Mutating a nanobody against the toxin HigB-2

The target is the bacterial toxin HigB-2: MVIIETPIFTRRIQAVLADDEYRLLQDQLVQQPDAGKIIPGSGGLRKLRWSADGRGKRGGIRVIYYWFVSPEVILMLFAYPKNERDDLTTDQLKQLKKIVEGEFR

The starting design is a nanobody: EVQLLESGGGEVQPGGSLRLSCAASGFISSTVFLSWYRQAPGKQREWVSEILGPAFIFYAESVKGRFTISRDNAKNTLYLQMSSLRAEDTAVYYCAKEEARRSGEPGAHWGQGTLVTVKP

Residues are numbered sequentially along each chain, not by an antibody scheme. All structures and effects come from computational prediction, and none has been confirmed by experiment.

The binder's CDR3 runs along a target strand, with Arg101 and Ser103 making backbone hydrogen bonds to target Glu5 and Ile3. From CDR1 and CDR2, Phe33, Leu52, Phe56 and Phe58 cover a hydrophobic patch that includes target Ile8, Phe78, Leu96 and Ile99. Binder Tyr37, Trp47 and Glu50 surround target Arg11.

Design 1. Mutating binder alanine 100 to arginine, arginine 101 to tyrosine and arginine 102 to glutamate lowers predicted affinity. Arg100 forms a salt bridge with target Glu103 and Tyr101 keeps the backbone bond, but Glu102 only grazes target Val2 and Ile4, where arginine packed. That loss may outweigh the new charge pair, though the mutations are not separated.

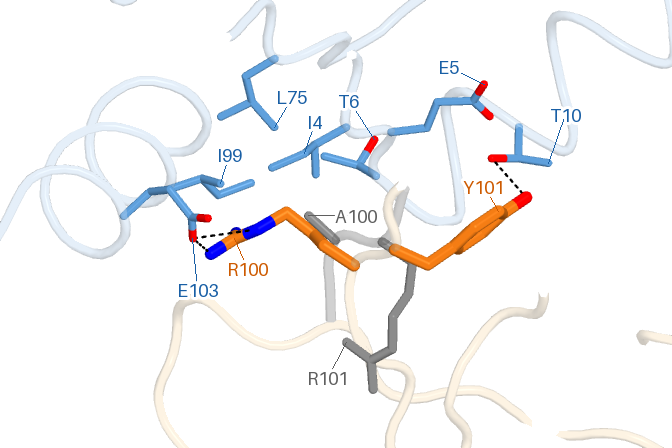
Alanine 100 to arginine and arginine 101 to tyrosine near target Ile4, Glu5 and Glu103, with old side chains gray, new ones orange and target residues blue. Throughout, dashed lines are the polar contacts of just the one model drawn; the text counts only contacts that most of the models share.

Design 2. With alanine 55 to serine, predicted binding is essentially unchanged. Serine gives up packing against target Asp91 and Gln92 but keeps the backbone hydrogen bond to Gln92, suggesting that this packing matters little. Alanine stays.

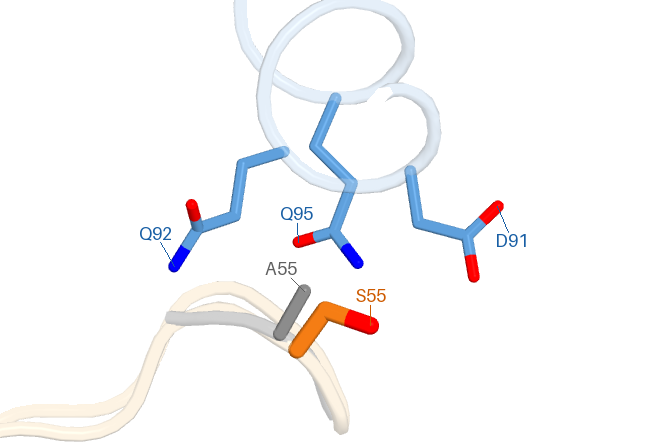
Alanine 55 to serine beside target Asp91, Gln92 and Gln95.

Design 3. Glycine 53, alanine 55 and phenylalanine 56 all change to leucine, and computed binding goes down. Leu53 and Leu55 add contacts with target Gln95, but Leu56 no longer reaches target Phe78 or Gln92. Binder Phe33 and Glu50 also lose target Ile8, so the redistributed bulk may unsettle the hydrophobic patch.

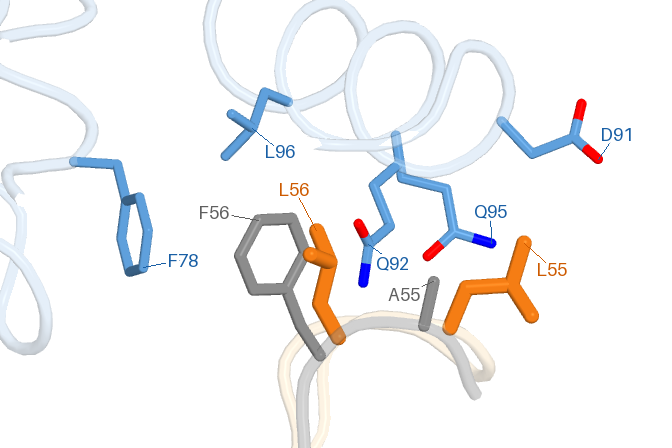
Phenylalanine 56 to leucine and alanine 55 to leucine, with target Phe78, Gln92 and Gln95.

Design 4. Combining glycine 53 to alanine, proline 54 to aspartate and arginine 102 to tyrosine is predicted to impair binding. Ala53 rests against target Gln95 while binder Phe56 loses that contact, and Asp54 has no stable partner. Tyr102 only brushes target Ile4, and binder Ser103 loses its hydrogen bond to target Glu5. No one mutation can be blamed from this design alone.

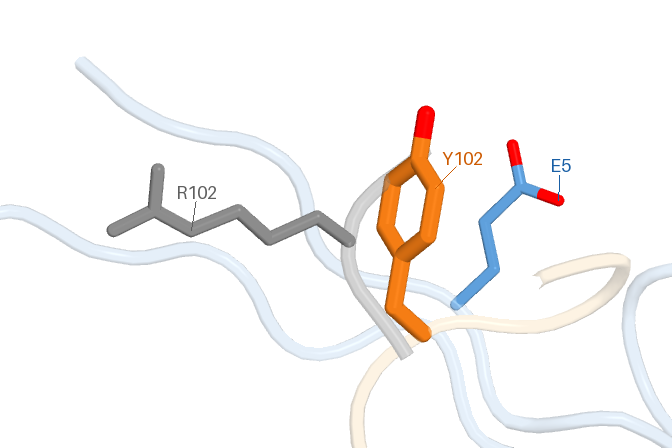
Arginine 102 to tyrosine near target Glu5, with the old binder overlaid on the new pose.

Design 5. With proline 54 to aspartate alone, predicted affinity rises. Either side chain scarcely meets target Gln95, but binder Ser30 gains a backbone hydrogen bond to that residue and binder Phe56 reaches target Ile8. Removing proline's backbone constraint may let the loops settle more closely. This becomes the running best.

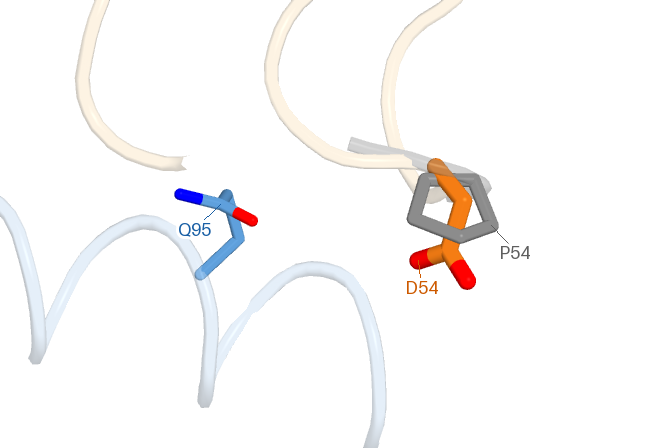
Proline 54 to aspartate beside target Gln95.

Design 6. Leucine 52 to asparagine, arginine 102 to tryptophan and glycine 104 to arginine together reduce predicted binding. Asn52 hydrogen-bonds to target Gln95 and meets Ile8 but loses Ile99. Trp102 only skims the strand that arginine packed against, and Arg104 finds no lasting partner. Poorer nonpolar packing is a plausible cause.

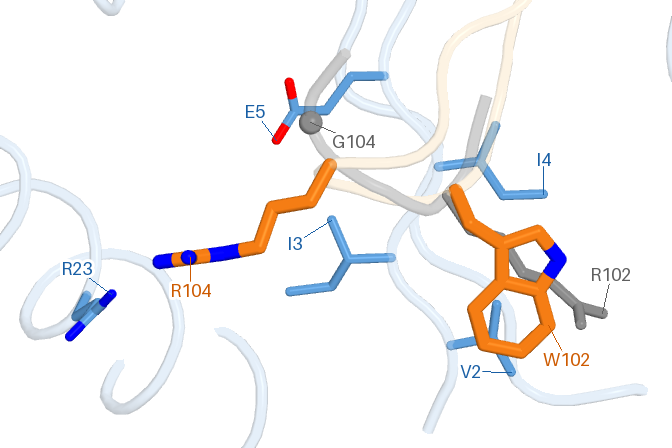
Arginine 102 to tryptophan and glycine 104 to arginine near target Val2, Ile3 and Ile4.

Design 7. Valine 32 to tyrosine, glutamate 105 to lysine and proline 106 to glycine are jointly predicted to improve binding. None of these positions holds a steady target contact before or after, so contacts do not explain the gain, although loop shape or flexibility might. All three are carried forward.

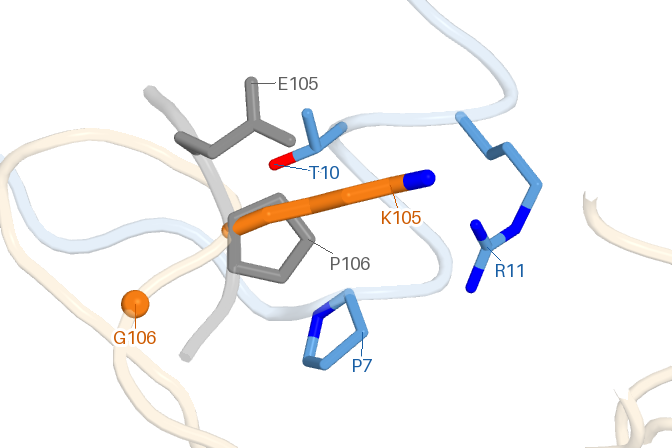
Glutamate 105 to lysine and proline 106 to glycine, with target Pro7, Thr10 and Arg11.

Design 8. Reverting lysine 105 to glutamate leaves computed binding about level. Neither residue engages the target, though binder Ser103 picks up a hydrogen bond to target Glu5. The previous gain therefore probably owes more to Tyr32, Gly106 or both. The running best keeps Lys105.

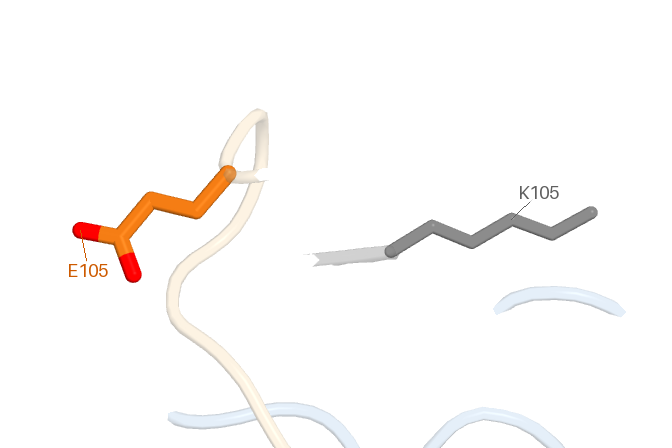
Lysine 105 to glutamate, with the old binder overlaid on the new pose and no target residue close enough to draw.

Design 9. On mutating leucine 52 to isoleucine and glycine 53 to alanine, predicted affinity falls sharply. Ile52 trades target Gln95 for Ile8, while Ala53 presses on target Gln95 and Lys98. Binder Asp54 gains a salt bridge to Lys98, but binder Ser30 and Thr31 lose their hold on that helix, which may cost more.

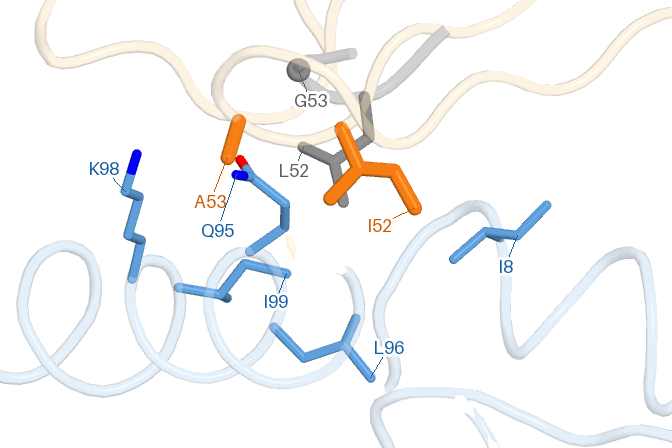
Leucine 52 to isoleucine and glycine 53 to alanine among target Ile8, Gln95, Lys98 and Ile99.

Design 10. Glycine 53 to alanine by itself greatly reduces predicted binding. The added methyl group lies against target Gln95, which glycine hardly touched, and binder Ser30, Leu52 and Phe56 all lose their contacts with it. There seems to be little room for a side chain, or the loop may need a backbone shape that favors glycine.

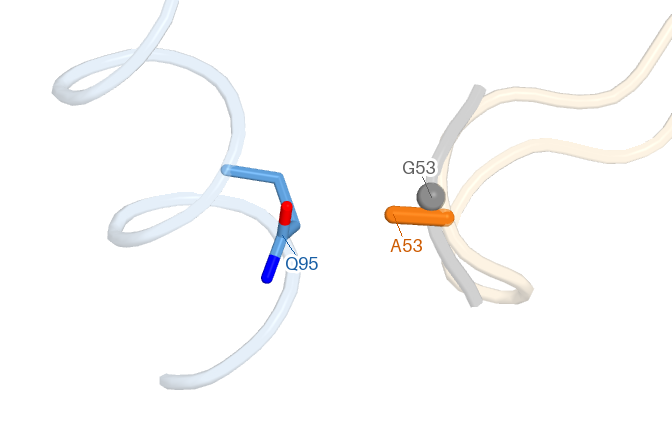
Glycine 53 to alanine next to target Gln95.

Design 11. With glycine 53 to serine and phenylalanine 58 to valine, computed binding goes down. Ser53 hydrogen-bonds to target Gln95, but binder Ser30 and Leu52 again lose it. Val58 leaves target Phe78 for Ile8, Arg11 and Arg12. Crowding at position 53 and the lost aromatic contact could both contribute.

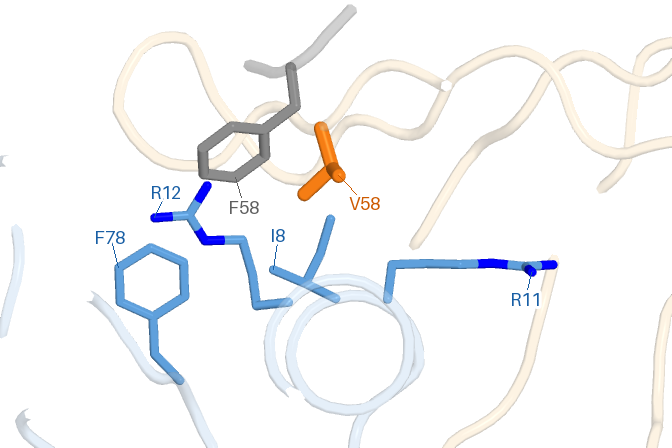
Phenylalanine 58 to valine with target Ile8, Arg11, Arg12 and Phe78.

Design 12. Threonine 31 to glutamine with arginine 101 to proline is predicted to impair binding severely. The complex cannot be placed reliably, so new contacts are unknown. Thr31 had rested on target Lys98 and Ile99, and Arg101 had paired with the backbone of target Glu5. Proline lacks an amide hydrogen and may break that pairing, but its effect is not isolated.

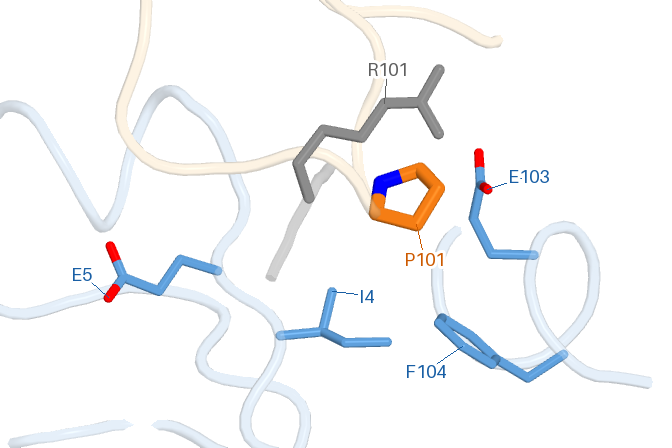
Arginine 101 to proline, overlaid on the earlier design's pose near target Ile4, Glu5 and Glu103.

Design 13. Changing phenylalanine 56 to valine makes predicted affinity fall steeply. The ring spanned target Ile8, Phe78, Gln92, Gln95 and Leu96, whereas valine reaches only Gln95. Binder Ser30 and Thr31 also lose their earlier helix contacts. A small branched side chain apparently cannot fill this site.

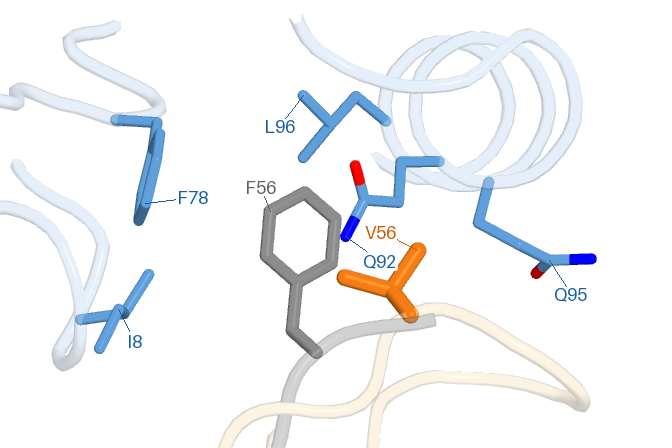
Phenylalanine 56 to valine among target Ile8, Phe78, Gln92, Gln95 and Leu96.

Design 14. For glycine 104 to alanine, predicted binding is reduced. Neither residue makes a stable target contact, and binder Leu52 and Arg102 actually gain packing, so contacts do not account for the result. CDR3 may benefit from glycine's backbone freedom.

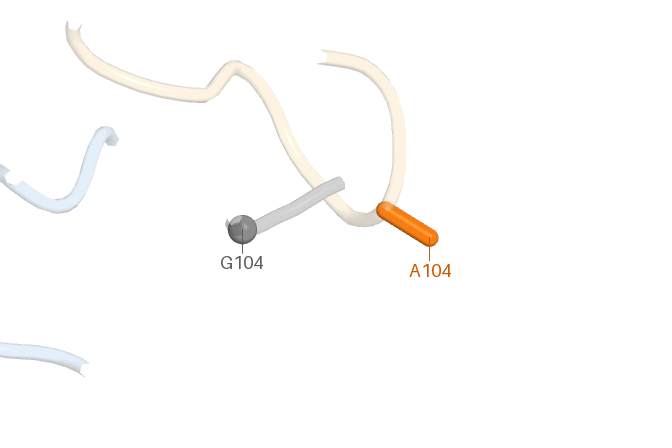
Glycine 104 to alanine, with the old binder overlaid on the new pose and no target residue within drawing range.

Design 15. With alanine 100 to leucine and arginine 102 to tyrosine, computed binding goes up. Where alanine made only glancing contact, Leu100 lies against target Ile4, Thr6 and Glu103. Position 102 shifts from target Val2 to Ile4, and binder Arg101 adds packing with target Glu5 and Thr10. Fuller nonpolar coverage of the strand probably helps, though neither mutation is tested alone. Both join the running best.

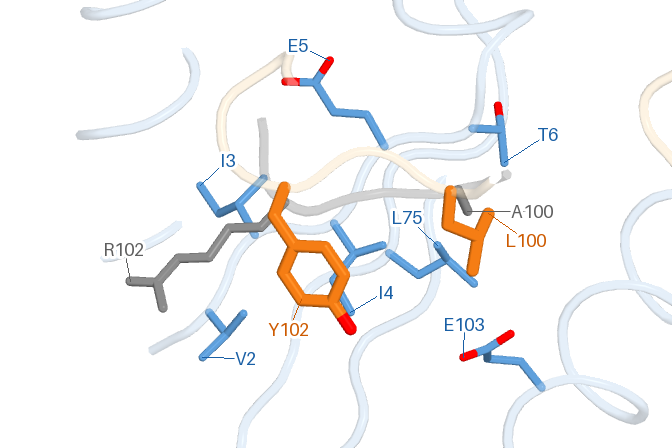
Alanine 100 to leucine and arginine 102 to tyrosine near target Val2, Ile4, Thr6 and Glu103.

Design 16. Phenylalanine 58 to tyrosine leaves predicted affinity much the same. Both rings sit against target Phe78, and the hydroxyl makes no evident new bond. Binder Arg101 also comes near the like-charged target Arg11. Phe58 stays.

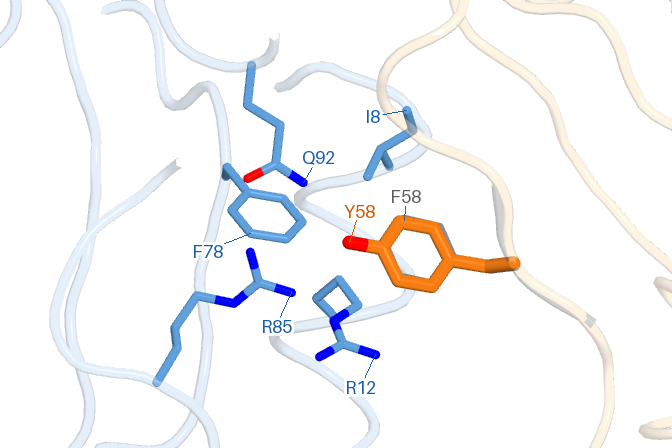
Phenylalanine 58 to tyrosine with target Ile8, Arg12 and Phe78.

The overall best is design 15, which carries Tyr32, Asp54, Leu100, Tyr102, Lys105 and Gly106. Its interface is confidently modelled, and its predicted binding is far better than that of the start.

Its sequence is: EVQLLESGGGEVQPGGSLRLSCAASGFISSTYFLSWYRQAPGKQREWVSEILGDAFIFYAESVKGRFTISRDNAKNTLYLQMSSLRAEDTAVYYCAKEELRYSGKGGAHWGQGTLVTVKP

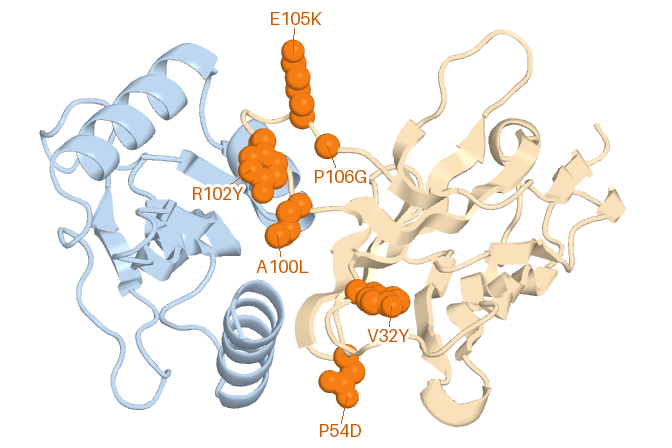
The final complex, with the target pale blue, the binder pale orange and side chains that differ from the start as orange spheres.

Against HigB-2, the predictions favor a binder that covers both the hydrophobic patch and the neighbouring strand. The patch suits a large aromatic side chain at binder position 56 and either phenylalanine or tyrosine at 58. Along the target helix, the favored binder residues are Leu52, Gly53 and aspartate rather than proline at 54. At the strand, they are Leu100 and Tyr102 together over target Ile4, with a residue at 101 that can pair its backbone with target Glu5. Binder Phe33 and the Tyr37, Trp47 and Glu50 group around target Arg11 remain in the interface, though no mutation tests them. Away from direct contact, the predictions favor binder Gly104 and the combination containing Tyr32 and Gly106, with either charge at 105.

The changes to avoid are a side chain at binder position 53, a small aliphatic residue at 56 and probably proline at 101. In these models, an added salt bridge or hydrogen bond does not rescue a design that also gives up existing packing.